Engineer: The target is the YopX protein domain-containing protein from Phragmitibacter flavus, or possibly one domain of it: MQRSKQTFIPKMTSFSPKSTKYLQVGHFWMIPIDDRRCACGVVLALVKNGDGKLDSRSFLAGLVDWTGRTVPDEDSIQGRRIVVERFTHIKTIQMSGGEVIGKVEPWWDRSSEISKDDSIPSAGYNVLTILAKKLAST

The starting design is a 71-residue minibinder: SEEIEEIKRIIRMIQRRLRRMERQLEEMMRSGADSEAIADLNLRYYILKTELHKAQIMLEELEEEEEEENQ

The two are predicted to dock like this:
Amino acid sequence: MQRSKQTFIPKMTSFSPKSTKYLQVGHFWMIPIDDRRCACGVVLALVKNGDGKLDSRSFLAGLVDWTGRTVPDEDSIQGRRIVVERFTHIKTIQMSGGEVIGKVEPWWDRSSEISKDDSIPSAGYNVLTILAKKLAST
Amino acid sequence: SEEIEEIKRIIRMIQRRLRRMERQLEEMMRSGADSEAIADLNLRYYILKTELHKAQIMLEELEEEEEEENQ
């Protein structure tokens, strides 16, 4: 039964993933730029290893063409261009915004599970933050 | 070690600050505070959570290093 009080605004449901088995395509996280602004990363695809099983540590991340002075939400980022794609480690989420804070329905045309591909760069877990700061400077 | 204990103290301090910010957010929402003020505090809350996650990872790495040195 819903309470009848003035609703407190629910916090966004969030979690800190320790492996990619907790990730879904369309999960997104905040990337702090400074004390007042952030960008947004998104899970573009899960990665299959050479044995065909899902890699528990690596995934394909995107950087959304968005920066803001609020925590990102689905309405803020839906449909925006993906300006950066990188295979990266689960620590990318942990070492930037720390938590998955929501999920979008994917608007990009990509298989949800892919193998690593040399045409897409890999990135250490600090790179998306660096690129997000560059995005904010333009 | 002293480094591990210092990080644990930092983690506890951040956790206390986060709990205070959570209570402040709840009170602002309950009292009908300005939506821009709520959004600003909410962003600052999530930024501080980022620092907590980084500290927790640093602690894990230091604890792993200490175990390897003691093996």
């Amino acid at each position: 039964m819903q309470r009848s009080k003035q609703t407190f605004i629910p916090k966004m449901t969030s979690f800190s993933p320790k492996s990619t088995k907790y990730l879904q395509v369309g999960h997104f996280w905040m990337i702090p730029i400074d004390d007042r602004r952030c960008a947004c990363g998104v899970v573009l695809a899960l990665v299959k290893n050479g044995d065909g099983k899902l890699d528990s540590r690596s995934f394909l991340a995107g950087l959304v063409d968005w920066t803001g002075r609020t925590v990102p939400d689905e309405d803020s980022i839906q449909g925006r261009r993906i300006v950066v794609e990188r295979f990266t480690h689960i620590k990318t989420i942990q070492m930037s915004g720390g938590e998955v804070i929501g999920k979008v329905e994917p608007w990009w045309d990509r298989s949800s599970e892919i193998s690593k591909d040399d045409s897409i760069p890999s990135a250490g877990y600090n790179v998306l933050t660096i690129l997000a700061k560059k995005l904010a400077s333009t | 070690s002293e480094e591990i204990e210092e990080i644990k103290r930092i983690i506890r301090m951040i956790q206390r600050r986060l709990r205070r910010m959570e209570r402040q957010l709840e009170e602002m929402m309950r009292s009908g505070a300005d939506s821009e003020a709520i959004a600003d505090l909410n962003l600052r809350y999530y930024i501080l959570k980022t620092e907590l996650h980084k500290a927790q990872i640093m602690l894990e790495e230091l604890e792993e290093e200490e175990e390897e040195e003691n093996q």

How does it sit?

Analyst: The structures and binding effects discussed here are all computed, not measured. The binder has two helices, and the second supplies most of the interface. Its Leu43, Tyr46 and Ile47 cover a patch that includes the target's Met30, Pro32, Val71 and Ile101. Its Thr50, His53, Lys54 and Ile57 follow the target from Gln94 to Glu99. Salt bridges join binder Lys49 to target Glu99 and binder Glu61 to target Lys91. On the first helix, Met29 touches the target's Phe8. Each variant is made from, and compared with, the best design so far, called the template.

Engineer: Does the substitution I47M, on the second helix, increase binding, decrease it or leave it unchanged?

Analyst: It increases predicted binding and enters the template. Ile47 lies against the target's Pro32 and Asp35, while methionine keeps only Pro32. Binder Leu43 also loses target Cys38, and binder Thr50 loses target Ser96. A flexible, unbranched chain may fit more easily, but the contacts alone don't explain the gain.

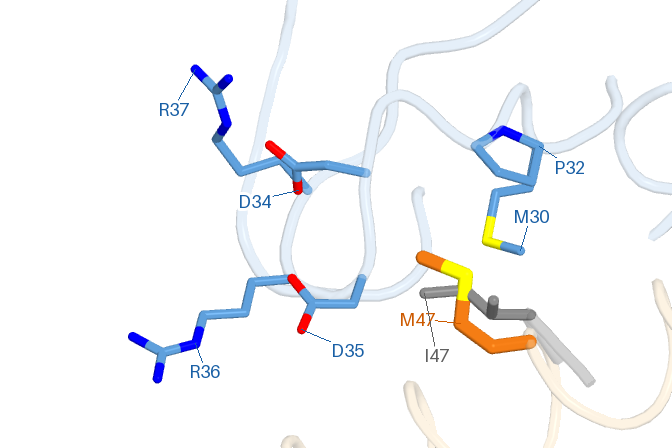
I47M near the target's Met30, Pro32 and Asp35, with the old side chain gray, the new one orange and target residues blue. Dashes in these pictures mark polar contacts in a single prediction; the description keeps to bonds found in a majority of the models.

Engineer: Following Y46E, how does the binder compare with the template?

Analyst: It is predicted to bind worse. Tyrosine spans the target's Met30, Val71 and Ile101. Glutamate misses Ile101 and brings a negative charge close to the target's Glu99, so lost nonpolar packing and repulsion probably both count.

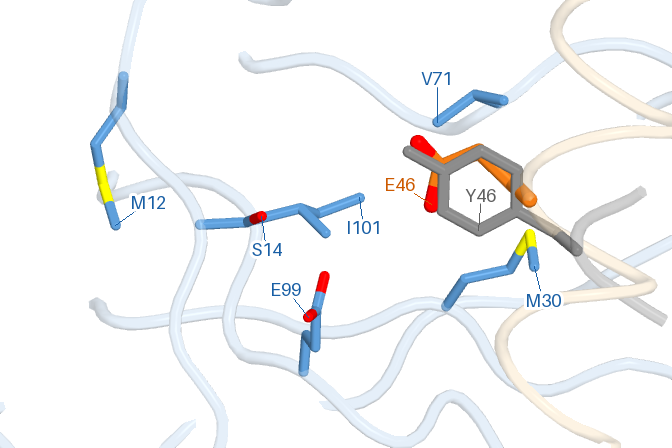
Y46E with the target's Met30, Val71, Glu99 and Ile101.

Engineer: Does binding get worse or better with A39Y and K49A together?

Analyst: Far worse, by prediction. In the template, Ala39 just grazes the target's Thr70 and Lys49 pairs with the target's Glu99. The variant has no reliably placed complex, so its contacts can't be read. Alanine cannot make that salt bridge, and tyrosine might crowd the target, but neither substitution can be singled out.

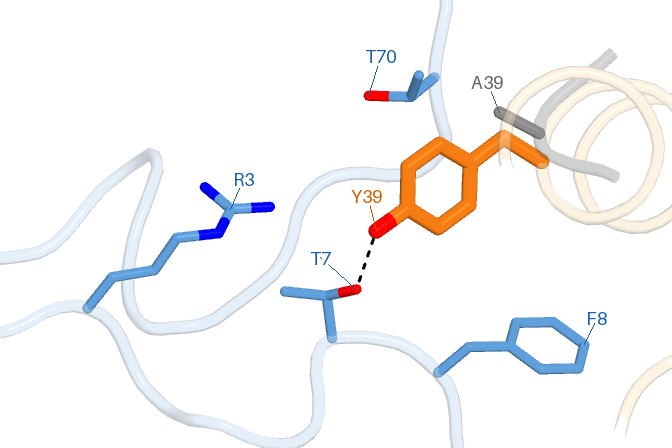
A39Y with the target's Thr7, Phe8 and Thr70.

Engineer: Does T50Q weaken or strengthen the grip?

Analyst: It weakens the modelled grip. The template's Thr50 touches target Pro32 and hydrogen-bonds to the backbone of target Gly97. Glutamine contacts Pro32, Ser96 and Gly97 and bonds to the Ser96 backbone instead, while binder Ile57 loses target Met95. The longer chain may prop the helix away from this loop.

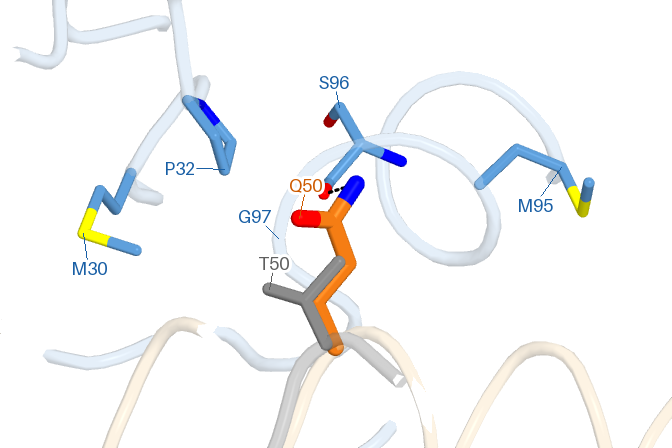
T50Q with the target's Pro32, Ser96 and Gly97.

Engineer: Suppose T50A and I57V are both present. Is this a poorer binder?

Analyst: No, it is predicted to be a far better one, and it becomes the template. Ala50 gives up threonine's hydrogen bond and Pro32 contact and simply rests on the target's Gly97. Val57 keeps isoleucine's contacts with the target's Gln94 and Met95, and binder His53 gains a hydrogen bond to target Ser16. Smaller side chains may let the helix settle closer, though the credit belongs to the pair.

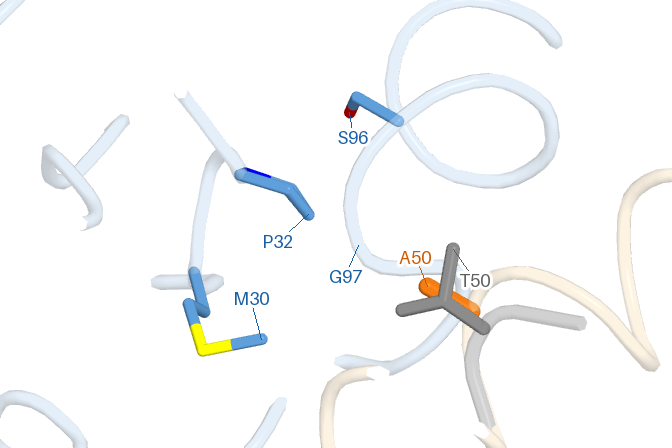
T50A with the target's Pro32, Ser96 and Gly97.

Engineer: Where does E22R, on the first helix, land relative to the template?

Analyst: On par in predicted binding, so the template stays. Neither glutamate nor arginine holds a steady contact with the target, which probably explains why reversing the charge matters so little.

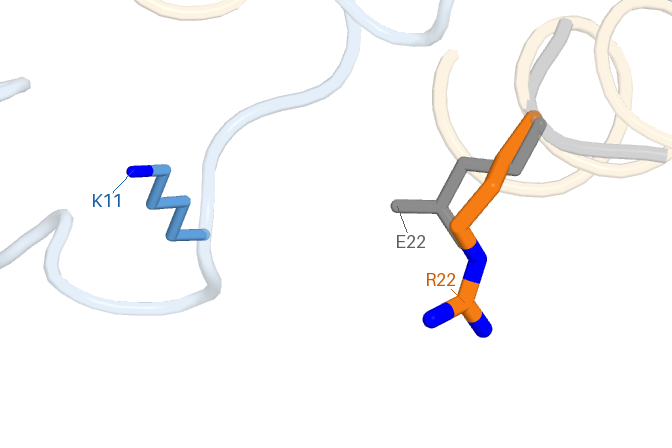
E22R near the target's Lys11.

Engineer: How would you classify the effect of Q24R?

Analyst: Computed binding is essentially unchanged. Position 24 stays off the interface with either residue. Elsewhere, binder Arg44 comes near the like-charged Arg36 of the target, at no evident cost.

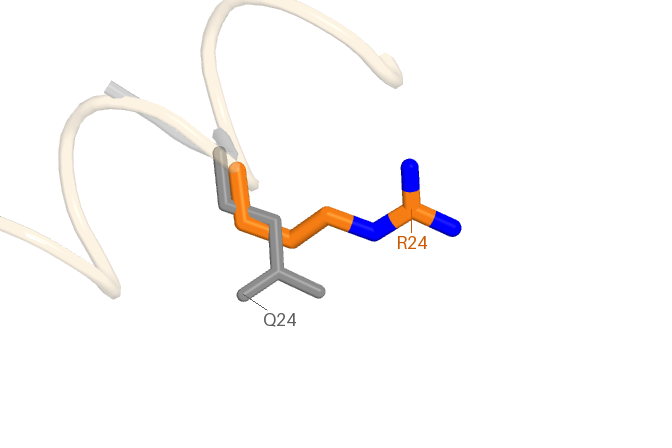
Q24R, with no target residue close enough to draw.

Engineer: How does a variant with both E22R and E67A compare?

Analyst: It is expected to bind comparably. Position 67 lies near the end of the second helix and, like 22, has no lasting target contact before or after. Neither acidic side chain seems to be needed for the interface.

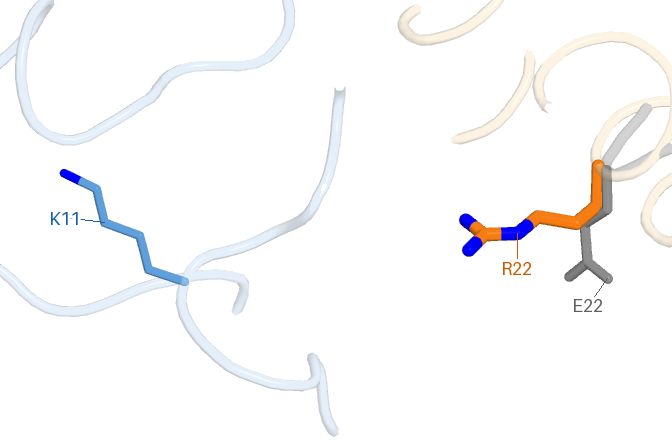
E22R, from the variant with E67A, near the target's Lys11.

Engineer: Is binding worse or better with E51T?

Analyst: Most likely neither, the prediction says. Although position 51 sits next to binder Ala50 on the contacting helix, neither glutamate nor threonine engages the target. Which way a residue faces presumably matters more than its neighbours in sequence.

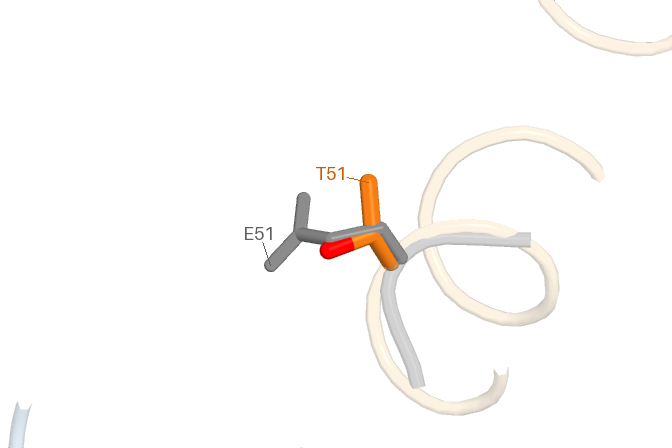
E51T, with no target residue within drawing range.

Engineer: Does E27R loosen or tighten the hold?

Analyst: Neither, the modelled hold is much the same. This first-helix position has no stable partner on the target with either charge. Binder Leu43 loses its contact with target Thr70, apparently without consequence.

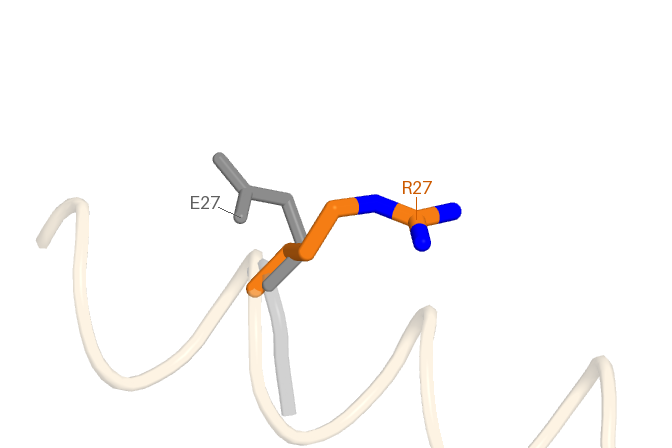
E27R, with no target residue near enough to show.

Engineer: Would E26R with K49F make a poorer binder?

Analyst: Yes, a poorer one by prediction. Position 26 only brushes the target, at Ile9 before and Phe8 after. Phe49 lies against the target's Glu99 but cannot pair with its charge as lysine does, and binder Arg44 again approaches target Arg36. The lost salt bridge is the likeliest cause, although the two substitutions aren't separated.

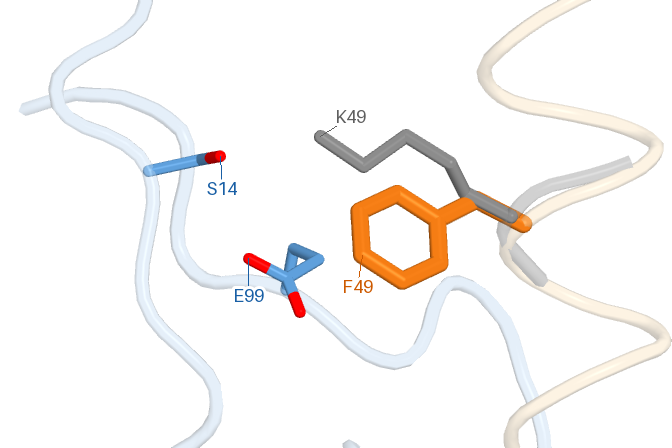
K49F with the target's Ser14 and Glu99.

Engineer: Where does the variant with E22M and L25W land?

Analyst: Below the template in predicted binding. Met22 reaches the target's Pro10, where glutamate has no contact. Trp25 covers the target's Phe8, Ile9 and Pro10, where leucine only skims Ile9. Meanwhile binder Met47 leaves target Met30 and picks up Asp35, Arg36 and Arg37. Added bulk on the first helix may disturb how the second one sits.

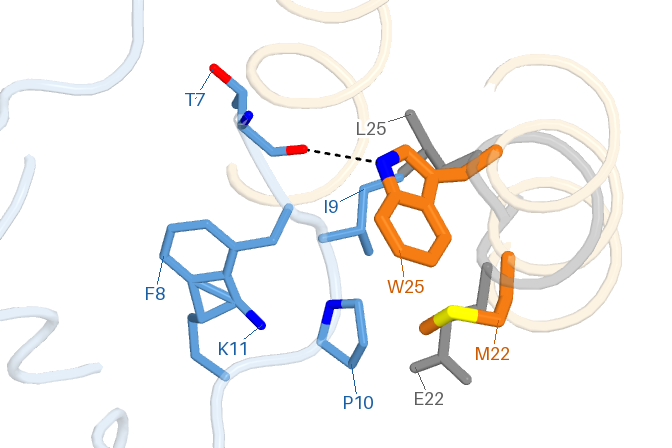
L25W and E22M with the target's Phe8, Ile9 and Pro10.

Engineer: Do M29F and N42K together increase or decrease binding?

Analyst: They decrease computed binding. Phe29 keeps the contact that the template's methionine makes with target Ile9 and adds Pro10. Position 42 hardly reaches target Val71 as either asparagine or lysine. Binder Met47 again trades target Met30 for the charged stretch from Asp35 to Arg37. That shift may be the cost, but it can't be assigned to either substitution.

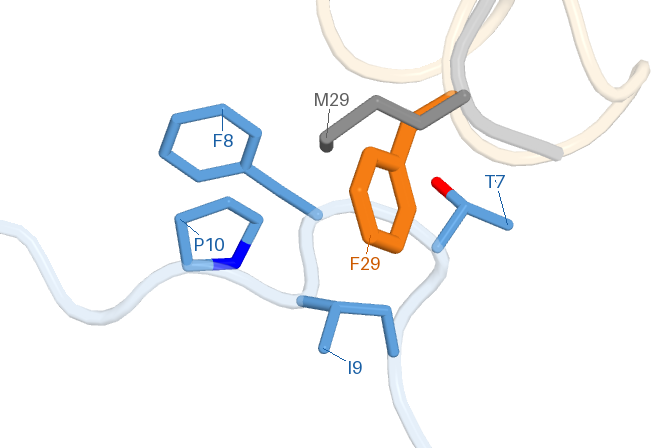
M29F with the target's Phe8, Ile9 and Pro10.

Engineer: With Y46L, how does the binder measure up?

Analyst: It is predicted to bind worse. Leucine keeps the target's Met30 and Val71 but, like glutamate, falls short of Ile101. Binder Leu43 loses target Arg36, and binder Met47 makes the same move away from Met30. Since leucine is uncharged, this suggests that nonpolar character isn't enough and the site needs a ring's reach.

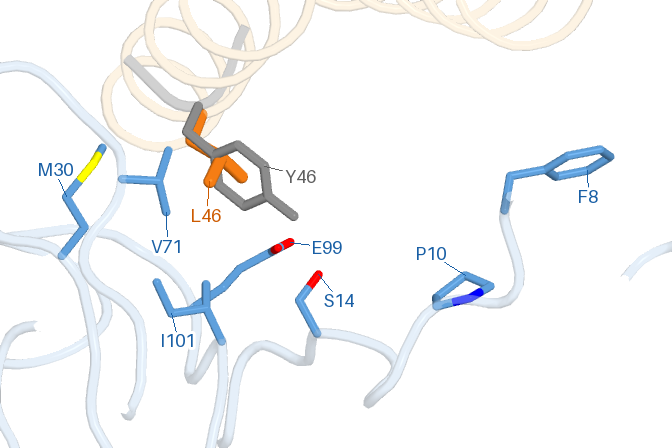
Y46L with the target's Met30, Val71 and Ile101.

Engineer: Does binding get worse or better with E22S?

Analyst: Most likely neither, as modelled. Small, neutral serine makes no steady target contact, just like glutamate and arginine at this position.

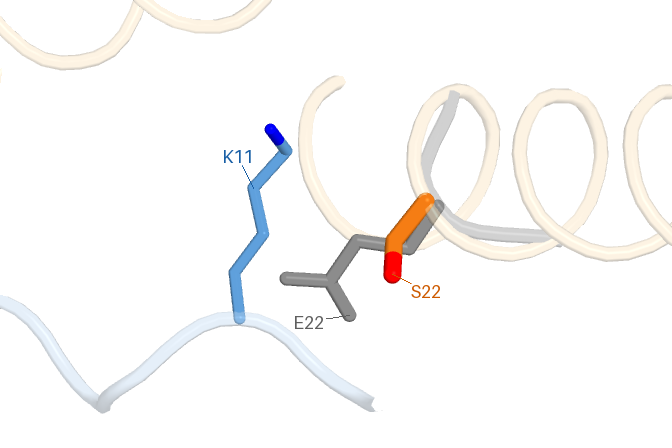
E22S near the target's Lys11.

Engineer: Does A50H weaken or strengthen the grip?

Analyst: It weakens the predicted grip. Alanine touches only the target's Gly97, while histidine adds Pro32, Ser96 and a hydrogen bond to the Met95 backbone. Binder Leu43 swaps target Thr70 for Met30, and binder Met47 slides from Met30 toward Asp35 and Arg36. As with glutamine, a larger residue makes more contacts yet fares worse, suggesting there is little room against this loop.

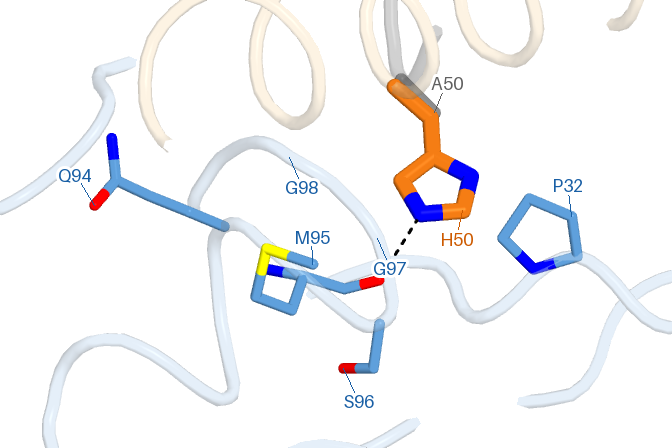
A50H with the target's Pro32, Met95, Ser96 and Gly97.

Engineer: Suppose Y46W and E61D are present. Is the binder poorer?

Analyst: No, it is expected to be about as good, and the template stays. Tryptophan keeps tyrosine's contacts with the target's Met30, Val71 and Ile101 and adds Ser14 and Glu99. Asp61, though shorter than glutamate, retains the salt bridge to target Lys91. Both seem to preserve the existing roles, although opposing effects could cancel.

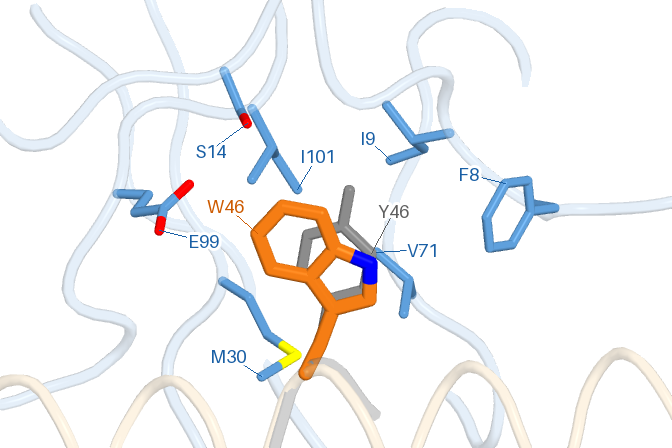
Y46W with the target's Ser14, Met30, Val71, Glu99 and Ile101.

Engineer: Where does E3Q with E22M land?

Analyst: On par in computed binding. Position 3 is clear of the target either way, and Met22 again touches the target's Pro10 without evident benefit. Its tolerance here points to L25W as the likelier problem in the earlier pair.

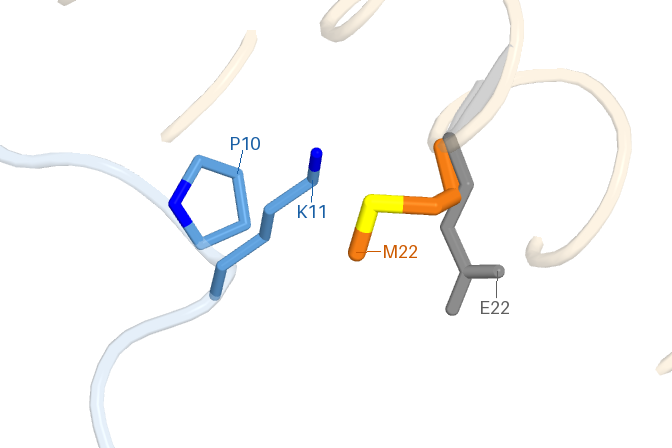
E22M with the target's Pro10 and Lys11.

Engineer: Which design is best overall?

Analyst: The template carrying I47M, T50A and I57V, which is predicted to bind far better than the starting design and has a confidently modelled interface: SEEIEEIKRIIRMIQRRLRRMERQLEEMMRSGADSEAIADLNLRYYMLKAELHKAQVMLEELEEEEEEENQ

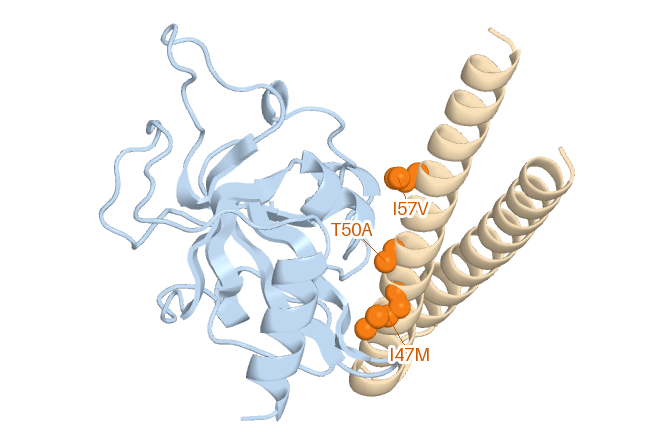
The final complex, with the target pale blue, the binder pale orange and side chains that differ from the start as orange spheres.

Engineer: What does this target want from a binder?

Analyst: The predictions favor a closely seated second helix. Binder position 46 wants a large aromatic ring reaching the target's Met30, Val71 and Ile101, flanked by Leu43 on the target's Arg69 to Val71 and Met47 on its Met30 and Pro32. Alanine at 50, against target Gly97, is favored together with valine at 57, against target Gln94 and Met95.

Polar contacts complete the interface. Binder Lys49 pairs with target Glu99, binder His53 hydrogen-bonds to target Ser16 and Glu99, and the binder's acids at 60 and 61 pair with target Lys18 and Lys91, respectively.

The predictions argue against smaller or acidic residues at 46 and bulk at 50. Less certainly, because those substitutions come in pairs, they disfavor losing the lysine at 49 or adding large rings at 25 and 29. Changes at 3, 22, 24, 27, 51 and 67 make little difference, and extra contacts help little unless the helix keeps its fit.